Scientist: The target is a bacterial polymerase nucleotidyl transferase domain-containing protein: MMLREQQKVNLKIILTERLKISYSEIAEFCQRWNITELALFGSVLREDFHPNSDIDILVVYDSSCQLTLSKLLDMQEELEIKFGRAVDLVEKAMIKNPYRLANILNTYQVIYAKQ

The starting antibody Fv, with heavy (HC) and light (LC) chains each numbered sequentially, is: VH: EVQLVQSGAEVKKPGESLKISCKGSGYTSTIKSIGWVRQMPGKGLEWMGYIILEINLARYSEKFKVQVTISADKSISTAYLQWSSLKASDTAMYYCARFYRSYESEIFLDVWGQGTLVTVSS VL: DIVMTQTPLSLSVTPGQPASISCRSSQSLLFGDGENFLHWYLQKPGQSPQLLIYEASNRFSGVPDRFSGSGSGTDFTLKISRVEAEDVGVYYCMQLNLRSVTFGQGTKVEIK

In silico complex, binder last:
């Protein structure tokens, strides 16, 4: 078993075992919802992840698209159905607390980025 | 037309368990999420949490997270609110309500059940 | 969690006179490019709550035009231009976002 600071969980293991989803499924979701970047953050990337943990997801929307709370809720529910567990979906531009934003950006892992 | 019909009033003693229900009727395909609201005697409305029926996934407010269990049976469009051990402080009216969402930005509770009065006393 | 504070908590109004209820949130309820996720409900005696105003200022279907909502961000107001006997009950503001739903404490409106 790896030591704590070197025990960053492999992204492939996270996708296959924790989320049970492929890169292509994530890409399809992002393309359909006009997401230009999708990243994981929080406990899903760490060893303290457990069955009741939320999946924390950061997205960046195409700036030419109108984002509404209704759309964010629909996306969050779709991901919850795909993962079978709670999802905390956050849009990057809507994070107003600079300390929260800085912490997320220092710890996140991007899994989809539009070319 | 969508309606939410709740189970009848309950009189219980401290320590007993209880499960109350909220059943959708009418166009039940439009019932995707159901929320629960508590109103203690003479007090205001308190949000308890909600459930996504399709996947039986509940989310709770911090206050109620360990005090109740919210569950659903999507095959009969029914949500449940459950206590494993009632306390006198659980005496209240309990409402269920449907989330309405539009394509745009509209999100609110539009259809409410009639309420279930729960009385817990020695 | 977002705290919603209503004032006054109780209001006694002469029929035909105006009434005004304030709701203040601990955080801005403005979403994206201008939508406020603040709603107003009325609970008449012995009844379930019913929606009056959604997104701060929009009257729900069937709600009389003597009801109006205003405000943005953290400060919101519900006004009744001429109170009628059927308007008695408790008025609640409510916020809804991705993470939480919160009600104000309620404002009881009575006829003198």
């Amino acid at each position: 078993m790896m030591l704590r600071e070197q025990q960053k969980v492999n992204l492939k293991i996270i996708l296959t075992e924790r989320l049970k989803i492929s890169y292509s499924e994530i890409a399809e979701f992002c393309q359909r919802w006009n997401i230009t970047e999708l990243a994981l953050f929080g406990s899903v990337l760490r060893e303290d992840f457990h069955p009741n943990s939320d999946i924390d997801i950061l997205v960046v929307y195409d700036s030419s698209c109108q984002l509404t709370l209704s759309k964010l809720l629909d996306m969050q529910e779709e991901l919850e159905i795909k993962f079978g567990r709670a999802v905390d979906l956050v849009e990057k531009a809507m994070i107003k607390n600079p300390y929260r934003l800085a912490n997320i950006l220092n710890t996140y892992q991007v899994i989809y980025a539009k070319q | 037309e969508v309606q939410l019909v709740q189970s009848g009033a309950e009189v219980k003693k401290p320590g007993e368990s209880l499960k109350i229900s909220c059943k959708g009727s009418g166009y039940t395909s439009t019932i995707k999420s159901i929320g629960w609201v508590r109103q203690m005697p003479g007090k205001g409305l308190e949000w308890m949490g909600y459930i996504i029926l399709e996947i039986n996934l509940a989310r709770y407010s911090e206050k109620f997270k360990v005090q109740v269990t919210i569950s659903a049976d999507k095959s009969i469009s029914t949500a449940y609110l459950q206590w494993s051990s009632l306390k006198a402080s659980d005496t209240a009216m309990y409402y269920c309500a449907r989330f309405y969402r539009s394509y745009e930005s509209e999100i609110f509770l539009d259809v409410w059940g009639q309420g279930t009065l729960v009385t817990v006393s020695s | 969690d977002i705290v919603m504070t209503q004032t006054p908590l109780s209001l006694s109004v002469t029929p035909g006179q105006p009434a005004s209820i304030s709701c203040r949130s601990s955080q801005s309820l403005l979403f994206g490019d201008g939508e406020n996720f603040l709603h107003w409900y009325l609970q008449k005696p012995g009844q379930s709550p019913q929606l009056l105003i959604y997104e701060a200022s929009n009257r729900f279907s069937g709600v009389p035009d003597r009801f109006s909502g205003s405000g943005s961000g953290t400060d919101f107001t519900l006004k009744i231009s001429r109170v009628e006997a059927e308007d008695v009950g408790v008025y609640y503001c409510m916020q809804l976002n991705l993470r939480s739903v919160t009600f104000g404490q309620g404002t009881k409106v009575e006829i003198k």

All structures and binding effects here are predictions rather than measurements, and may be mistaken.

What does LC F37I, in CDR-L1, do?

Colleague: The starting design has no reliable pose, so the contacts of LC F37 are unknown. The mutant ranks higher and is carried forward. Isoleucine rests against target L69, suggesting that a compact hydrophobic side chain fits this leucine better than a ring.

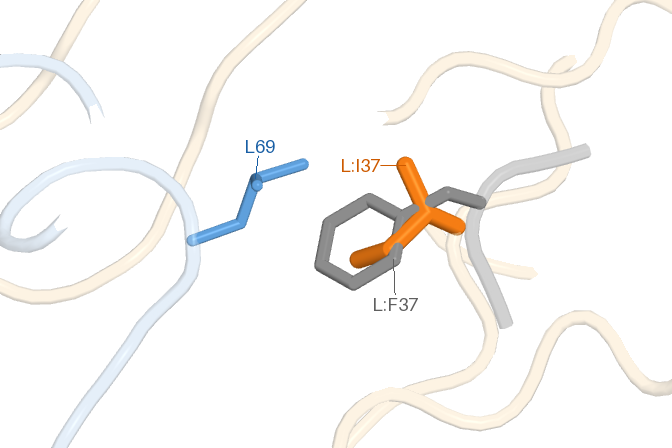
LC F37I beside target L69, with the old side chain gray, the new one orange and the target blue. Only one of the repeated predictions is pictured each time, with dashes for its possible hydrogen bonds; the text goes by what most predictions agree on, which may be fewer bonds.

Scientist: In CDR-H3, HC S102 makes a backbone hydrogen bond to target S70. What about HC S102Y?

Colleague: It ranks lower than the best design so far and cannot be placed reliably. Tyrosine may be too bulky for this part of the loop.

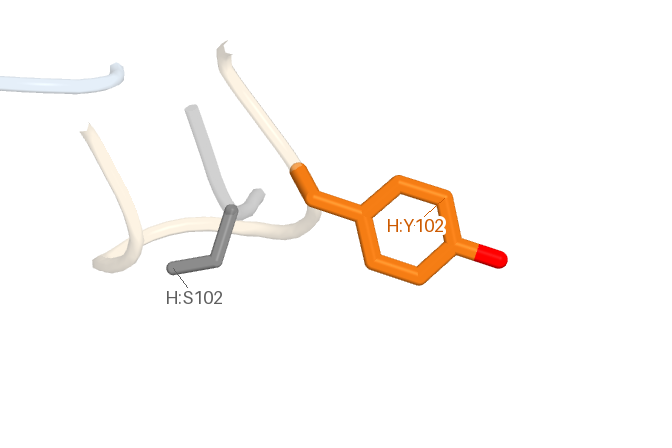
HC S102Y, with no target residue near enough to draw.

Scientist: And HC S105T + LC R99I?

Colleague: HC S105 touches target T68, while LC R99, in CDR-L3, forms a salt bridge with target D88 and lies near the like-charged target R100. The pair is predicted to diminish binding. With no dependable pose and two changes at once, the cause is unclear.

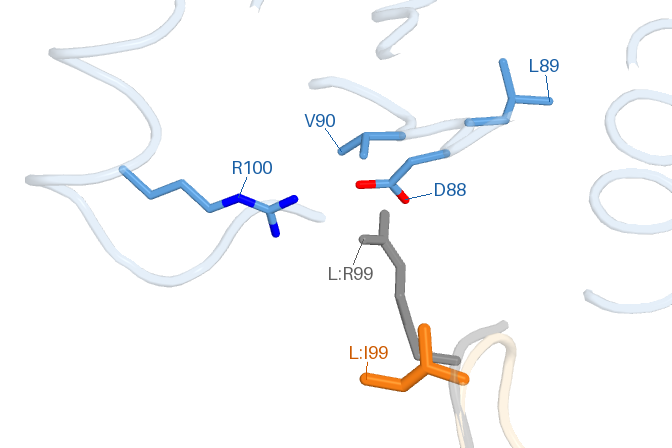
LC R99I with target D88, L89, V90 and R100.

Scientist: LC L96, also in CDR-L3, leans on target L69. How does LC L96V fare?

Colleague: This mutant ranks lower, and its placement is uncertain. Valine is still hydrophobic but shorter, so it may fail to reach that leucine.

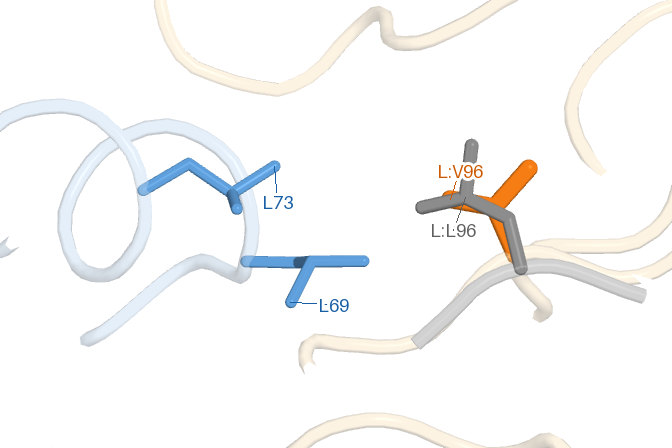
LC L96V near target L69 and L73.

Scientist: What happens with LC F31V?

Colleague: LC F31, in CDR-L1, nestles among target L67, T68, L69, L72 and M94. Valine there is predicted to diminish binding sharply. No clear pose emerges, but a small side chain probably cannot cover this broad, mostly hydrophobic patch.

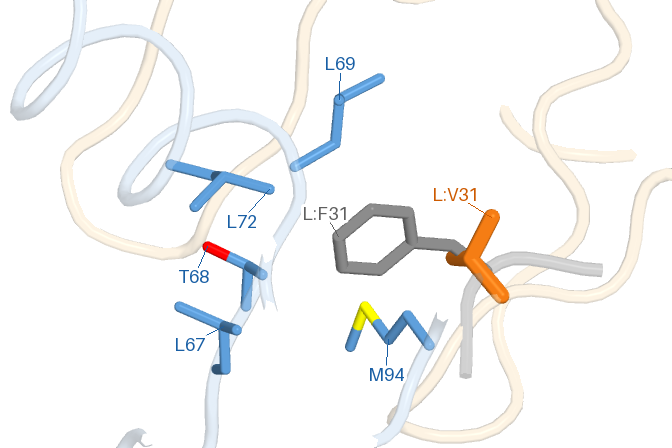
LC F31V laid onto the earlier design's pose, with target L67, T68, L69, L72 and M94.

Scientist: HC S102N + LC F31E replaces both that ring and the serine bonded to target S70. Where does it rank?

Colleague: Far lower, without a trustworthy pose. Burying glutamate's charge among leucines and methionine would likely be costly, though the asparagine could contribute too.

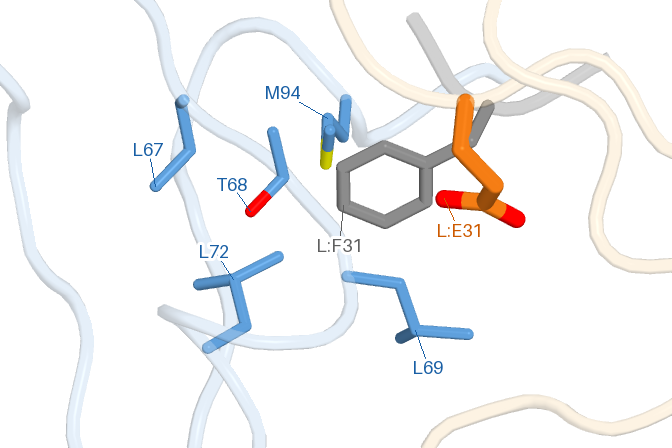
LC F31E facing target L67, T68, L69, L72 and M94.

Scientist: What if HC S105G removes the side chain next to target T68?

Colleague: The ranking is essentially unchanged, so serine stays. Glycine only grazes target T68 and S70. LC E35 now meets target T68, while HC S102 loses its bond to target S70 and HC I107 its contact with target L73. The gain may offset the losses, or these contacts may matter little.

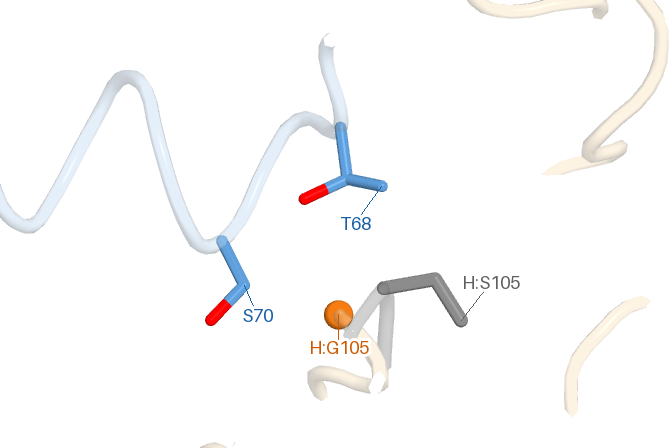
HC S105G beside target T68 and S70.

Scientist: How about HC L57H+R101N?

Colleague: HC L57, in CDR-H2, lies against target E80, R85 and A86. HC R101, in CDR-H3, touches target L73 and forms salt bridges with target D74 and E77. Together the changes rank far lower, leaving the pose unresolved. Losing the positive charge facing this acidic helix is a plausible cause, but cannot be separated from losing the leucine.

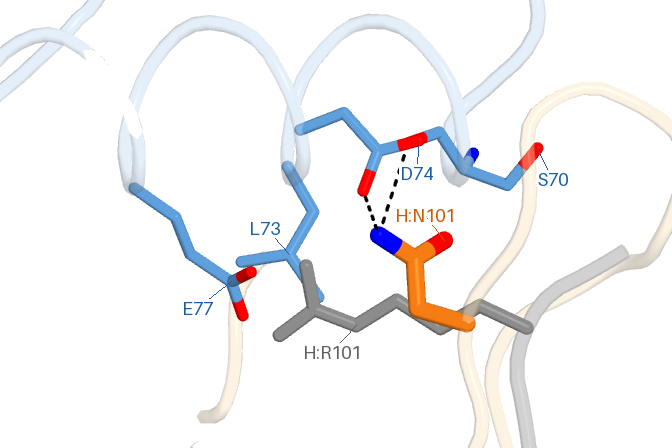
HC R101N with target S70, L73, D74 and E77.

Scientist: LC R99K keeps the charge that pairs with target D88, near target R100. Does it matter?

Colleague: Predicted binding holds about level, and arginine is retained. Lysine remains near target R100 but lacks the salt bridge, which suggests that the bridge is dispensable.

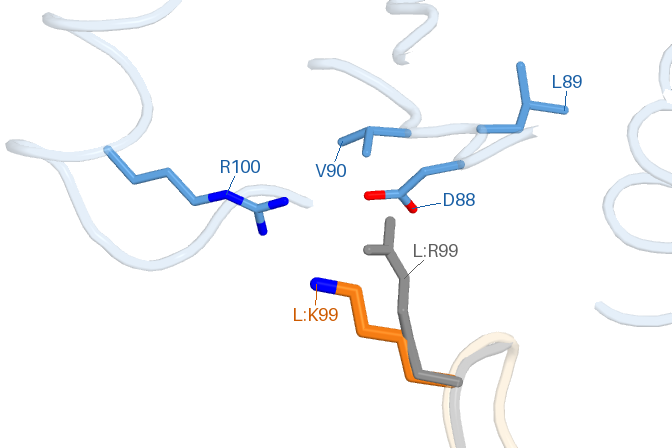
LC R99K with target D88, L89, V90 and R100.

Scientist: And LC F31Y, at the ring covering the patch around target L69 and M94?

Colleague: Tyrosine ranks lower and gives no settled pose. It adds only a hydroxyl, so the patch may have little tolerance for extra length or polarity.

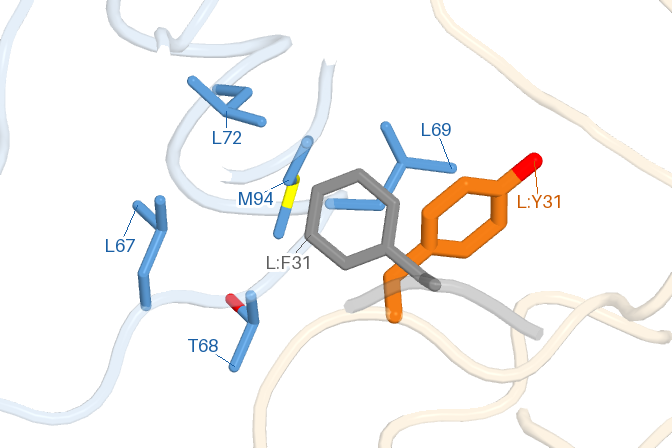
LC F31Y among target L67, T68, L69, L72 and M94.

Scientist: What comes of HC K32R+I107V?

Colleague: HC K32, in CDR-H1, has no consistent target contact, and HC I107, in CDR-H3, sits on target L69 and L73. The pair is predicted to boost binding greatly, making this the best design so far. Arginine forms a salt bridge with target D74, while valine keeps both leucine contacts and adds target S70. Arginine's broad charged tip may reach the acid more easily, and the smaller valine may let the loop settle closer, but neither change is assessed alone.

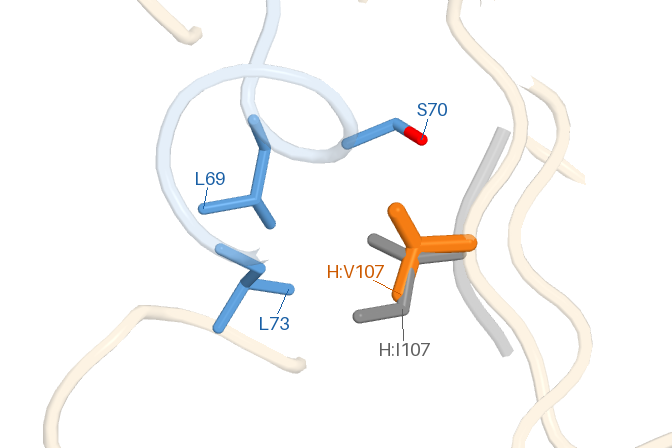
HC I107V against target L69, S70 and L73.

Scientist: With that valine on target L69, S70 and L73, what does HC V107Q do?

Colleague: It ranks far below the best design so far, and the pose becomes uncertain. A longer, polar side chain probably fits poorly against the leucines.

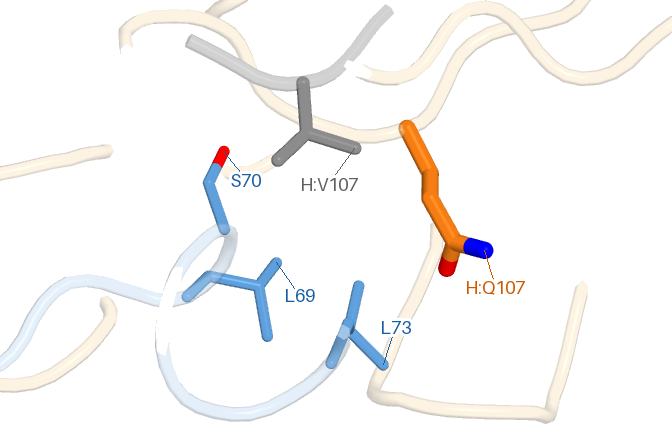
HC V107Q with target L69, S70 and L73.

Scientist: HC V107E + LC I37N changes the same valine and the isoleucine that shares target L69 with it. What is predicted?

Colleague: Binding is predicted to diminish greatly. No reliable contacts emerge, but both changes bring polar groups to a hydrophobic surface, where they would likely shed water with little compensation.

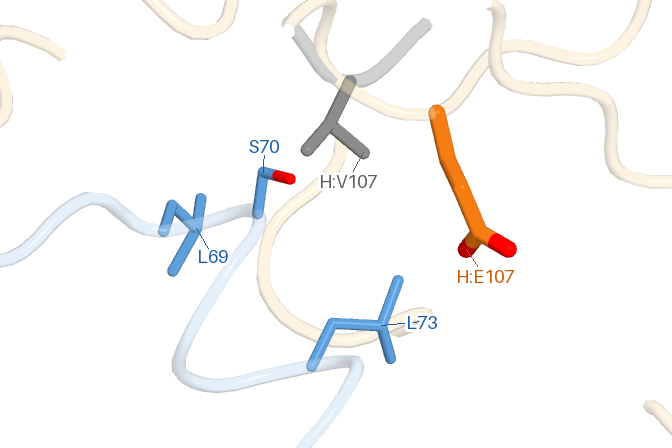
HC V107E near target L69, S70 and L73.

Scientist: HC I52, in CDR-H2, touches target E77. How does HC I52F compare?

Colleague: It ranks far higher and becomes the best design so far. Phenylalanine keeps that contact and also reaches target I81, probably covering helix surface that isoleucine leaves open.

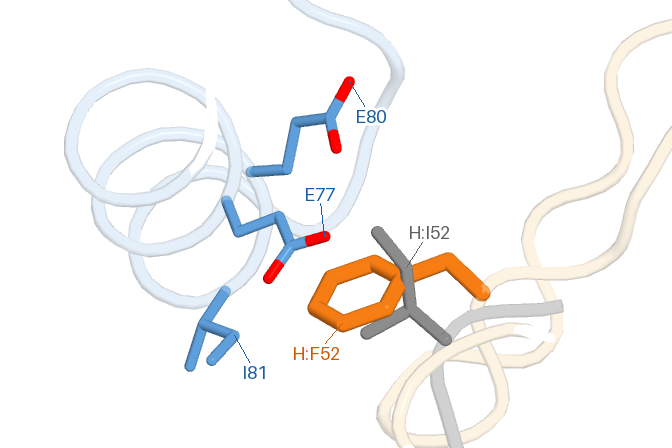
HC I52F beside target E77, E80 and I81.

Scientist: What about HC R32Y + LC I37A?

Colleague: HC R32 now bridges to both target D74 and E77, and LC I37 still contacts target L69. This mutant ranks much lower. Tyrosine finds no stable partner, and alanine just brushes the leucine. Elsewhere, HC R59 loses its salt bridge to target E80 and its hydrogen bond to the backbone of target V87, instead pairing with target D54 and touching target A86. LC D33 also meets target Q66. These gains apparently cannot make up for the losses, though each change's share is unknown.

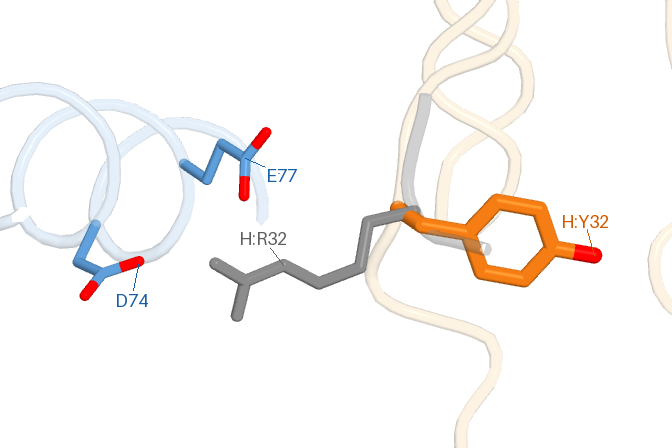
HC R32Y with target D74 and E77.

Scientist: And HC F52N+R101V?

Colleague: HC F52 lies on target E77 and I81, while HC R101 touches target L73 and pairs with target D74 and E77. Replacing both is predicted to diminish binding steeply, with no convincing pose. The missing ring, the missing charge or both could be responsible.

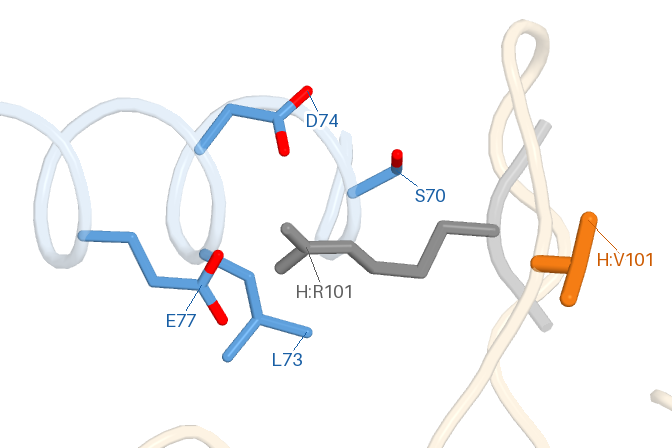
HC R101V near target S70, L73, D74 and E77.

Scientist: HC F52Y adds a hydroxyl to the ring on target E77 and I81. How does it rank?

Colleague: Lower, so phenylalanine stays. Tyrosine touches the same residues, and the contacts do not explain the difference.

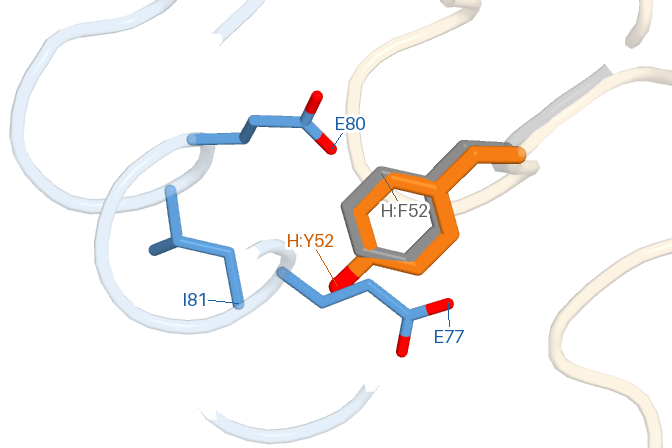
HC F52Y beside target E77, E80 and I81.

Scientist: Which design is best overall?

Colleague: HC K32R+I52F+I107V + LC F37I, which ranks far higher than the start and has a confidently predicted interface: VH: EVQLVQSGAEVKKPGESLKISCKGSGYTSTIRSIGWVRQMPGKGLEWMGYIFLEINLARYSEKFKVQVTISADKSISTAYLQWSSLKASDTAMYYCARFYRSYESEVFLDVWGQGTLVTVSS VL: DIVMTQTPLSLSVTPGQPASISCRSSQSLLFGDGENILHWYLQKPGQSPQLLIYEASNRFSGVPDRFSGSGSGTDFTLKISRVEAEDVGVYYCMQLNLRSVTFGQGTKVEIK

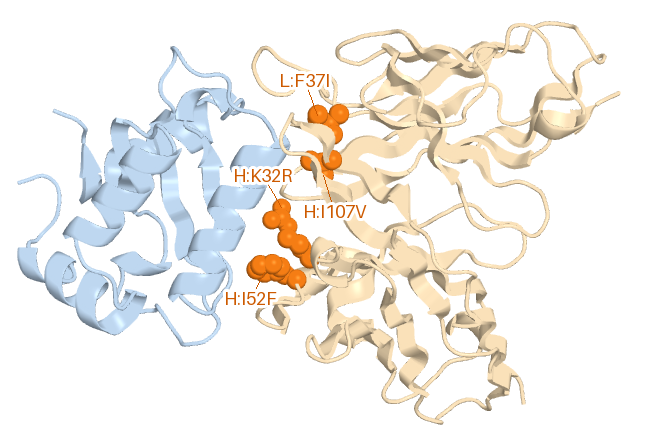
The whole final complex, with the target pale blue, the binder pale orange and side chains that differ from the start as orange spheres.

Scientist: So what does this target want from a binder?

Colleague: The predictions favor nonpolar cover for the patch around target L69, L72 and L73. That means phenylalanine at LC 31, isoleucine at LC 37 and a compact hydrophobic residue such as valine at HC 107, with LC L98 alongside. Leucine is also preferred to valine at LC 96.

Further along that helix, they favor arginines at HC 32 and HC 101 facing target D74 and E77, although the evidence for both comes from paired changes. Phenylalanine at HC 52 extends the packing to target I81. Nearby, HC E54, I55 and L57 add modelled contacts around target E80 and I81, and HC R59 pairs with target E80 and D88.

There is some latitude for glycine at HC 105 and lysine at LC 99. The predictions argue against polar or charged side chains on the leucine patch, shrinking LC F31, removing the arginines that face the acidic helix, and tyrosine at LC 31, HC 52 or HC 102.